Q: My target is the sulfur carrier protein ThiS from Eubacteriales: MINVNGVPQEGCEGLSLSAVLTKLGYAESRIAVELNGQIIPRRKHLEQGVSDGDHLEVVTFVGGG

My starting binder is a nanobody: EVQLLESGGGEVQPGGSLRLSCAASGFTFSSYEMSWYRQAPGKQREWVSVITDEGLTAYAESVKGRFTISRDNAKNTLYLQMSSLRAEDTAVYYCAKLPSSPSEKGNYWGQGTLVTVKP

The two are predicted to dock like this:
Amino acid sequence: MINVNGVPQEGCEGLSLSAVLTKLGYAESRIAVELNGQIIPRRKHLEQGVSDGDHLEVVTFVGGG
Amino acid sequence: EVQLLESGGGEVQPGGSLRLSCAASGFTFSSYEMSWYRQAPGKQREWVSVITDEGLTAYAESVKGRFTISRDNAKNTLYLQMSSLRAEDTAVYYCAKLPSSPSEKGNYWGQGTLVTVKP
Repeated sequence: MINVNGVPQEGCEGLSLSAVLTKLGYAESRIAVELNGQIIPRRKHLEQGVSDGDHLEVVTFVGGG
Repeated sequence: EVQLLESGGGEVQPGGSLRLSCAASGFTFSSYEMSWYRQAPGKQREWVSVITDEGLTAYAESVKGRFTISRDNAKNTLYLQMSSLRAEDTAVYYCAKLPSSPSEKGNYWGQGTLVTVKP
């Protein structure tokens, strides 16, 4: 089980961060992701694995430049 | 080699403003997402803000509306404009270069610049 924005989520362990975000309905182009206190750049979402006990904070990007 | 040099820290009164700069070298600055973190005495380093190579920005809730991250790709410089400063903003502020390529596994960090908000 992982925690996303304070909410427990099941079925995420072993997925890539990209797969988790898609499963939860996030538009990756519009969000920044903090995994266990560290911002994970979008280019690394596909290779970043998600493990039991992980904490994700999903934050909406603002502006367009 | 990658170098990040923060500046602009100092002492300021509550409600005041400071602008931090991070001079970057040793990599193609415009191709990387960049971030600010901070570490208060006795606390873990915490994320403050991120800016993408496309110019999109995001902020930790504690600073949203008060801090503005920006970048000048022509000058290889990352900025953090801080306003409405509070005592809780006292920390060493770090510039971070986020990893991009498969061989890069973590952030590169600057040495930090101290911001002190005096009562």

How does it sit on the target?

A: Every structure here is a computed model, and every binding outcome is a prediction rather than a measurement. Numbering is sequential along each chain, with no antibody scheme.

The binder's CDR2 lies along target F61 and V62, while its acidic D53 and E54 pair with target R43 and R42. From CDR1, E33 rests on target P41, and CDR3 covers target I39, P41 and K44. The framework contributes too: Y37 hydrogen-bonds to the backbone of target I39, and W47 lies against target E34, I39 and V59. Each mutant is compared with the parent, the best design so far.

Q: After E33D/T52I/T57A, does the nanobody bind more or less avidly?

A: Far less avidly, the predictions suggest. In the parent, E33 hydrogen-bonds to the backbone of target R42, T52 touches target F61, and T57 hydrogen-bonds to target V62. The mutant has no reliable pose, so its contacts are unknown. The shorter aspartate may not reach, or isoleucine may crowd F61.

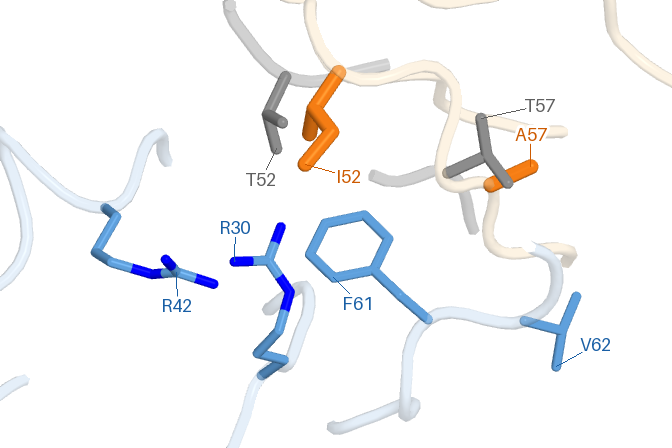
Binder T57A and T52I near target R30, R42, F61 and V62, with old side chains gray, new ones orange and target residues blue. Each close-up shows one of several predicted models, with close polar atoms joined by dashes; the text goes by what most predictions agree on, which may be fewer bonds.

Q: Is D53G/T57I a poorer binder than the parent?

A: Yes, it is predicted to be much poorer, with no dependable placement. Within CDR2, glycine removes the acid that pairs with target R43, and isoleucine removes the hydroxyl that bonds to the backbone of target V62. Glycine may also loosen the loop.

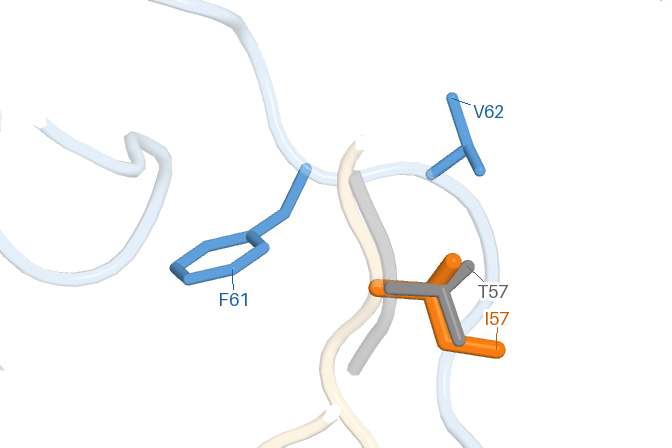
Binder T57I overlaid on the parent's pose, beside target F61 and V62.

Q: Would Y59V/L98Y bind better or worse than the parent?

A: Far worse, by prediction. Y59 in CDR2 leans on target V62, and L98 in CDR3 fits against target I39 and P41. The new arrangement is uncertain, but valine could leave a gap at one nonpolar patch while tyrosine overfills the other.

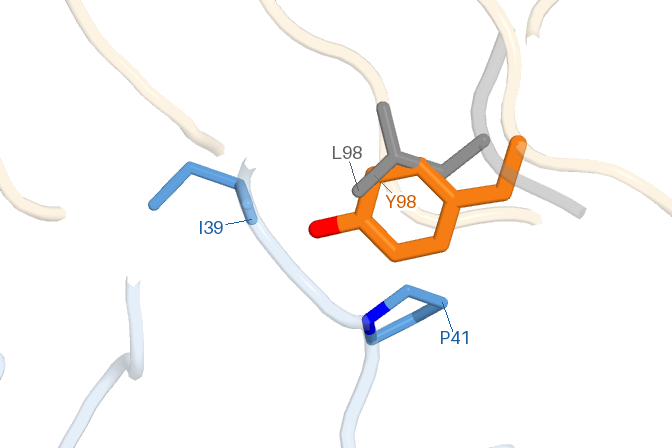
Binder L98Y overlaid on the parent's pose, beside target I39 and P41.

Q: How does predicted affinity change with T57Y/G106T?

A: It holds about steady, so the parent stays. Y57 keeps the backbone-to-backbone hydrogen bond with target V62 and lies against V62 and G63. In CDR3, T106 gives up glycine's faint touch on target Q38. Binder V50 gains contact with target F61, K105 a salt bridge to target E47, and N107 a hydrogen bond to target Q38, while Y59 leaves target V62. New contacts need not add up to a gain.

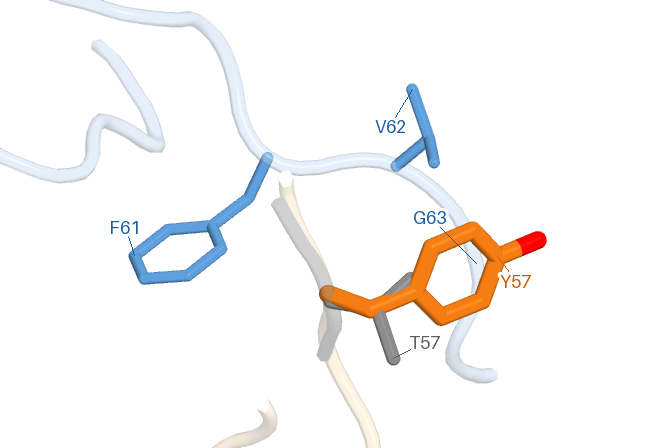
Binder T57Y beside target F61, V62 and G63.

Q: Is G55S/N107Y worth synthesizing for tighter binding?

A: No, it is expected to bind worse. G55 in CDR2 has no lasting target contact, and N107 in CDR3 only grazes target Q38. The mutant's pose is unresolved, and these sparse contacts do not explain the decline.

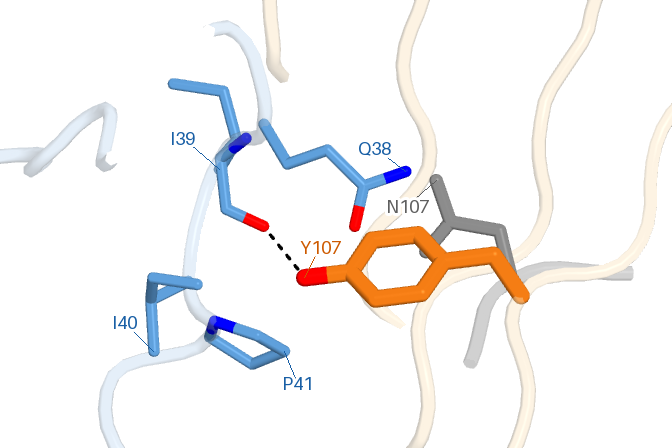
Binder N107Y near target Q38, I39, I40 and P41.

Q: Does E33Q/S100K make binding more or less avid?

A: Much less avid in the models, with no trustworthy pose. Glutamine removes the negative charge of E33 beside target P41 and R42. Lysine adds a positive charge to CDR3 where serine brushes target R43 and K44. Together they may suit this basic patch poorly.

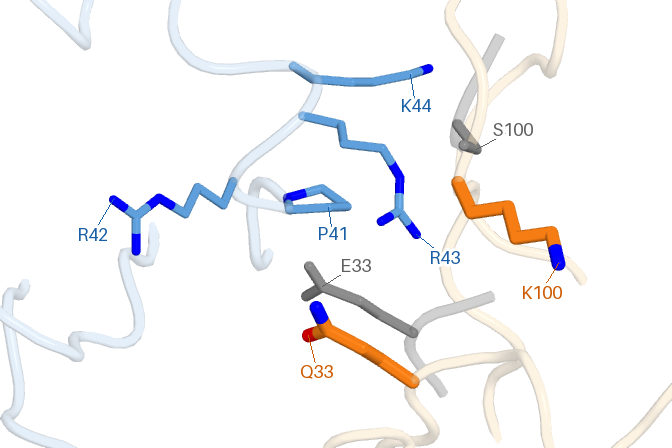
Binder E33Q and S100K near target P41, R42, R43 and K44.

Q: Is T57A/S100R a poorer binder than the parent?

A: No, it is predicted to be better, and it becomes the parent. A57 loses threonine's side-chain hydrogen bond but keeps the backbone one to target V62, so the hydroxyl appears dispensable. R100 replaces a glancing contact with a positive charge close to target R43, which would ordinarily repel it. The contacts leave this gain unexplained, and neither mutation can be credited alone.

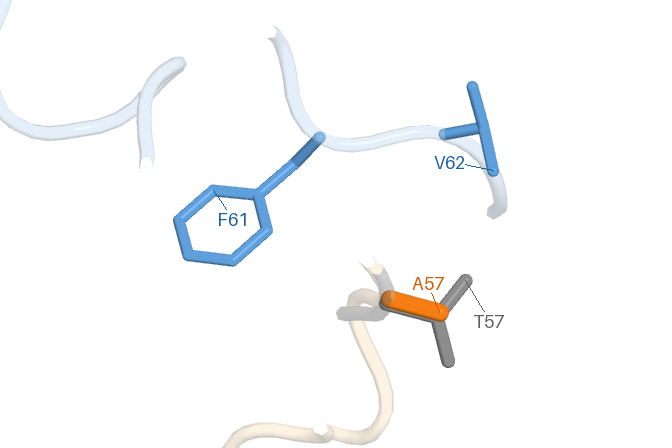
Binder T57A beside target F61 and V62.

Q: Would D53W/E54Y bind better or worse than this parent?

A: Far worse, according to the models, which cannot place it reliably. Both CDR2 acids form salt bridges, D53 with target R43 and E54 with target R42. Aromatic rings cannot keep those charge pairs, and their combined bulk may be hard to fit.

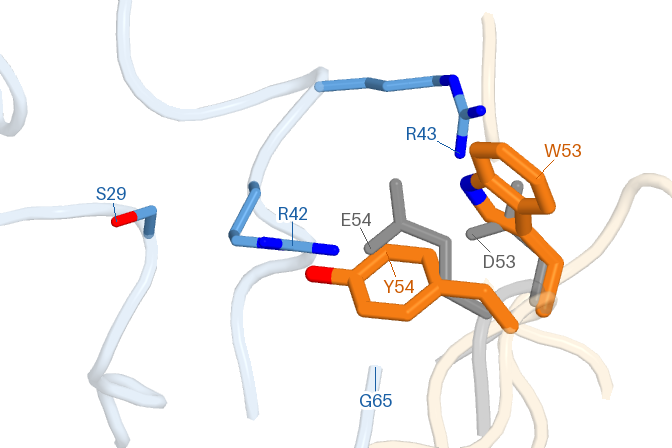
Binder D53W and E54Y overlaid on the parent's pose, near target S29, R42, R43 and G65.

Q: What happens to predicted affinity with E33D/T52I/R100D?

A: It falls steeply, and no clear pose emerges. Aspartate at 100 would remove the like-charge pairing with target R43, but the other mutations alter contacts with target P41, R42 and F61. E33D/T52I now appears in two large losses, which casts suspicion on that pair without separating its members.

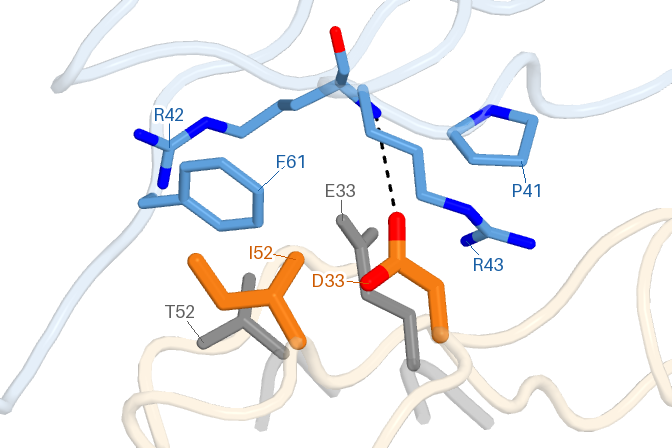
Binder E33D and T52I near target P41, R42, R43 and F61.

Q: If I want tighter binding, is E54S/A57W/P99F worth making?

A: No, its predicted binding is much weaker and its placement doubtful. Serine removes the salt bridge to target R42, tryptophan adds bulk beside target V62, and phenylalanine replaces a proline nestled against target P41 and K44. Position 57 has already accepted tyrosine, so a change in CDR3 shape without its proline is one plausible cause.

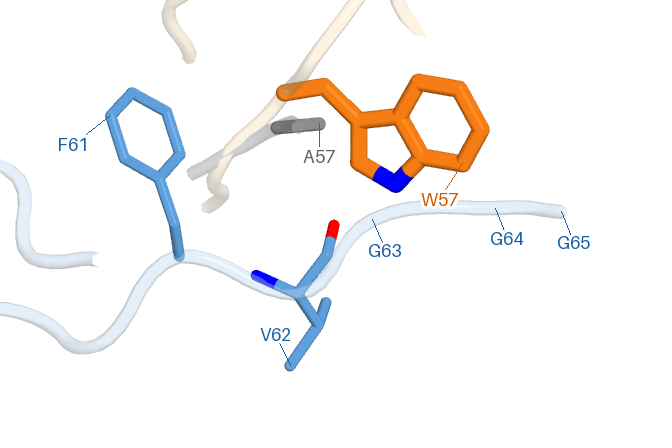
Binder A57W near target F61, V62, G63, G64 and G65.

Q: After E33W/D53E/G55L, does the nanobody bind more or less avidly?

A: Far more avidly, the models indicate, and this mutant becomes the parent. Where E33 meets target P41 and the R42 backbone, W33 spreads across target I39, P41, R42 and F61. Binder L98 also regains contact with target I39. L55 only skims target V62 and G64, much as glycine skims G64.

Both CDR2 salt bridges disappear: E53 has no stable target contact, and E54 lets go of target R42. Burying nonpolar surface under the broad indole ring may outweigh those charge pairs, although no mutant isolates E33W.

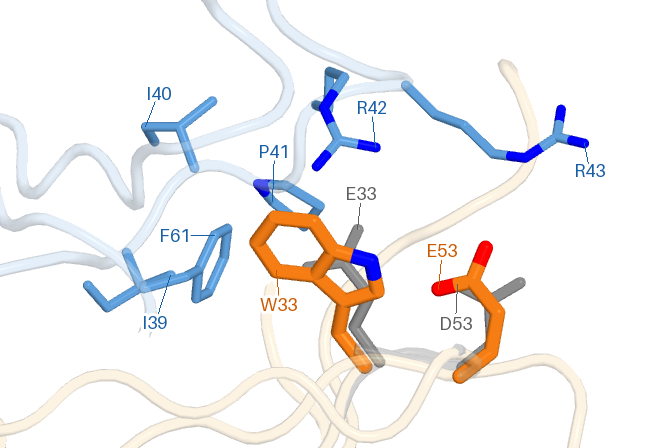
Binder E33W and D53E near target I39, I40, P41, R42, R43 and F61.

Q: Is V50I/Y59M a poorer binder than the new parent?

A: Yes, far poorer by prediction, with no settled pose. In CDR2, V50 sits against target I39 and Y59 against target V62. Both replacements are hydrophobic, so shape may be the trouble: isoleucine adds a carbon, and methionine trades a flat ring for a flexible chain.

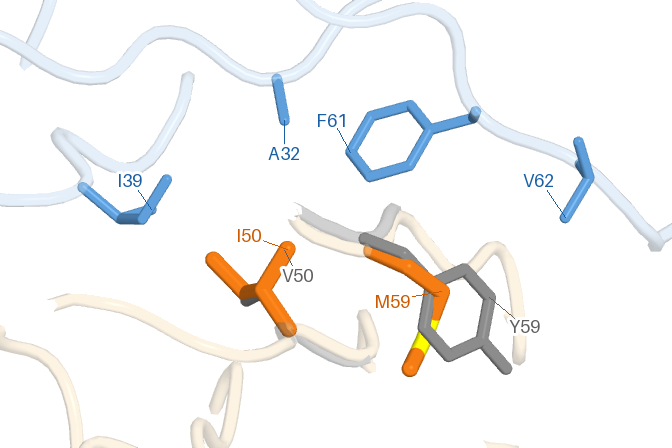
Binder V50I and Y59M overlaid on the parent's pose, near target A32, I39, F61 and V62.

Q: Would A58L/L98F/E104W bind better or worse?

A: Much worse, as modelled. In the parent, A58 tucks against target V59 and F61, L98 meets target I39 and P41, and the backbone of E104 in CDR3 hydrogen-bonds to target K44. All three side chains grow, so crowding is plausible, though there is no reliable pose to show it.

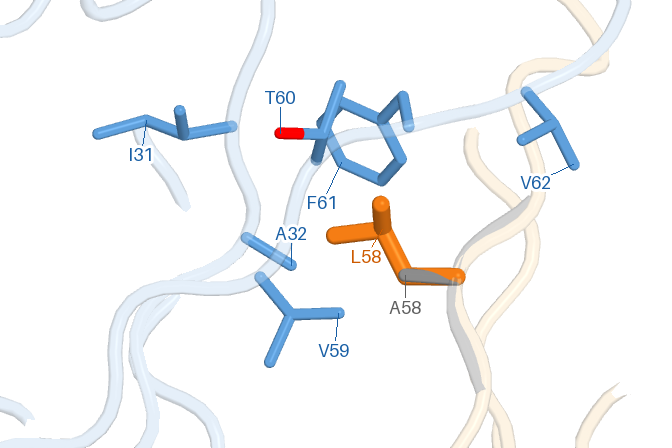
Binder A58L overlaid on the parent's pose, near target A32, V59, T60 and F61.

Q: How does predicted affinity respond to L56V/E104N?

A: It drops sharply, leaving the pose uncertain. L56 in CDR2 rests on target F61, which the shorter valine may fail to reach. E104 bonds to target K44 through its backbone, as asparagine also could, but losing a negative charge near that lysine may matter.

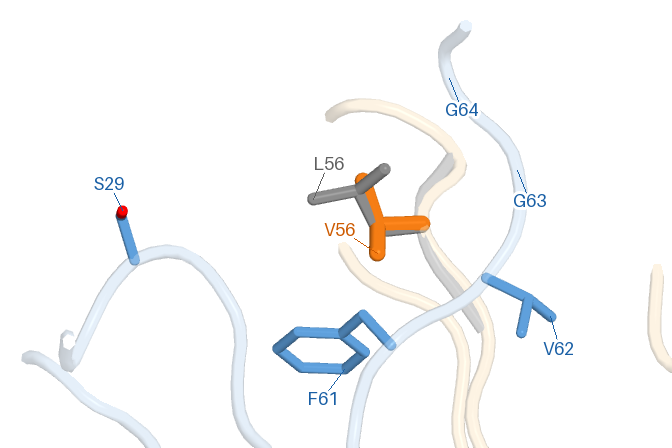
Binder L56V overlaid on the parent's pose, near target S29, F61, V62 and G64.

Q: Is P102Y/N107P worth synthesizing for a tighter grip?

A: No, it is expected to bind far worse, and it has no convincing placement. P102 only brushes target K44 and E47, and N107 target Q38, so direct contacts explain little. Proline restricts the backbone, and removing one while adding another may reshape CDR3.

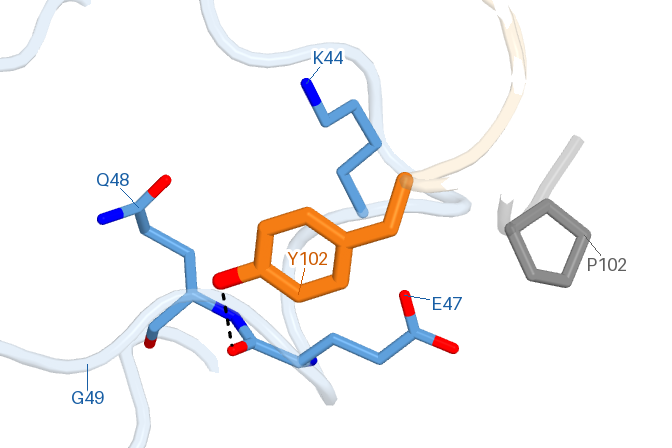
Binder P102Y near target K44, E47, Q48 and G49.

Q: With A58V/Y59M/P102D, is binding more or less avid?

A: Far less avid in the predictions, with the new contacts unresolved. Valine enlarges the alanine against target V59 and F61, methionine removes the ring on target V62, and aspartate replaces a proline near target K44 and E47. This echoes the earlier losses involving binder 58 and 59, though those also combine mutations.

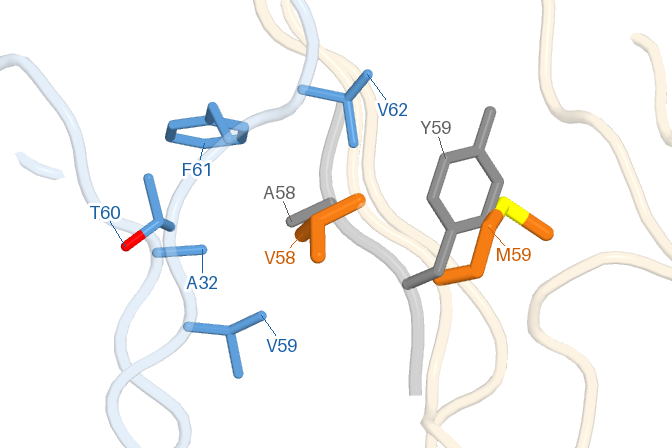
Binder A58V and Y59M near target A32, V59, T60, F61 and V62.

Q: Is T52R/L98Q/S101D a poorer binder than the parent?

A: Yes, it is computed to be far poorer and lacks a credible pose. Arginine puts a long, charged chain where T52 meets target F61, and glutamine puts a polar amide where L98 covers target I39 and P41. Burying either is probably costly. S101 bonds to target K44 through its backbone, so the effect of aspartate is less clear.

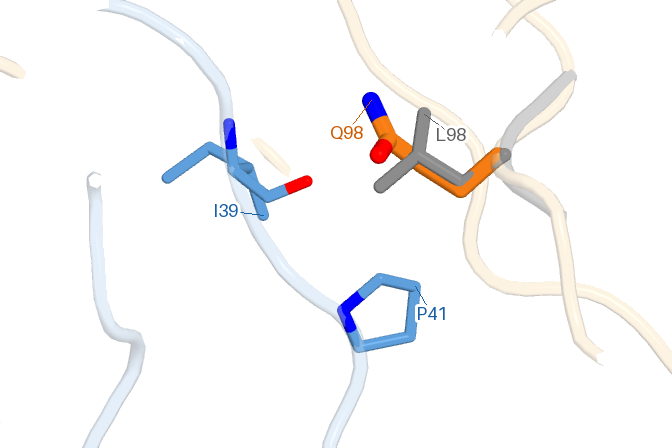
Binder L98Q overlaid on the parent's pose, beside target I39 and P41.

Q: Would L56I/R100Y bind better or worse than the parent?

A: Far worse, the models say. I56 still touches target F61. Y100 stays against target R43, removes the like-charge pairing and adds a backbone hydrogen bond to it. Binder A58 does lose contact with target V59, but these changes hardly account for so large a drop.

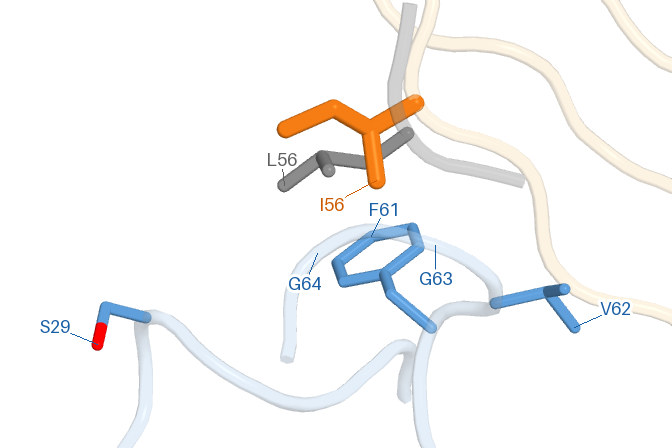
Binder L56I near target S29, F61, V62, G63 and G64.

Q: Which design comes out best overall?

A: The one carrying E33W/D53E/G55L/T57A/S100R. It has a confidently modelled interface and is predicted to bind far better than the start.

Its sequence is: EVQLLESGGGEVQPGGSLRLSCAASGFTFSSYWMSWYRQAPGKQREWVSVITEELLAAYAESVKGRFTISRDNAKNTLYLQMSSLRAEDTAVYYCAKLPRSPSEKGNYWGQGTLVTVKP

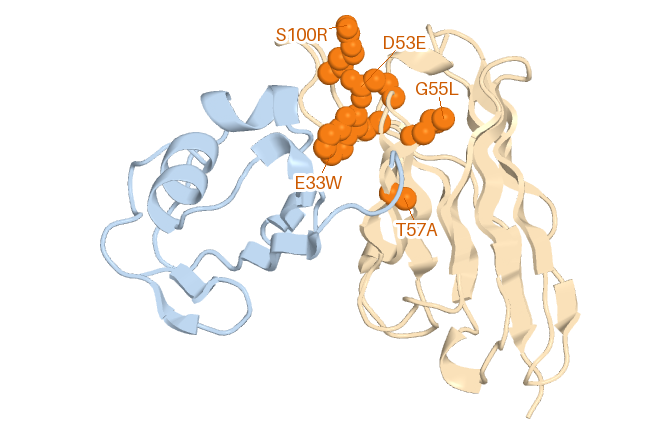
The whole final complex, with the target pale blue, the binder pale orange and side chains that differ from the start as orange spheres.

Q: What does this target want from a binder?

A: The predictions favor close, largely nonpolar cover over target I39, P41 and F61. That means a broad aromatic at binder 33, leucines at 56 and 98, and compact side chains at 50, 52 and 58, supported by framework Y37 and W47. Target V62 takes the ring of binder Y59 and a backbone hydrogen bond from position 57, where alanine suffices.

In the best design's CDR3, P99 rests on target P41 and K44, the backbones of S101 and E104 hold that lysine, and K105 pairs with target E47. Salt bridges to target R42 and R43 appear optional in this design, which even tolerates binder R100 beside R43.

The predictions disfavor combinations that enlarge binder 50, 52 or 58, replace the leucines or Y59, or move CDR3's prolines. Because every mutant combines mutations, these preferences for single positions remain inferences.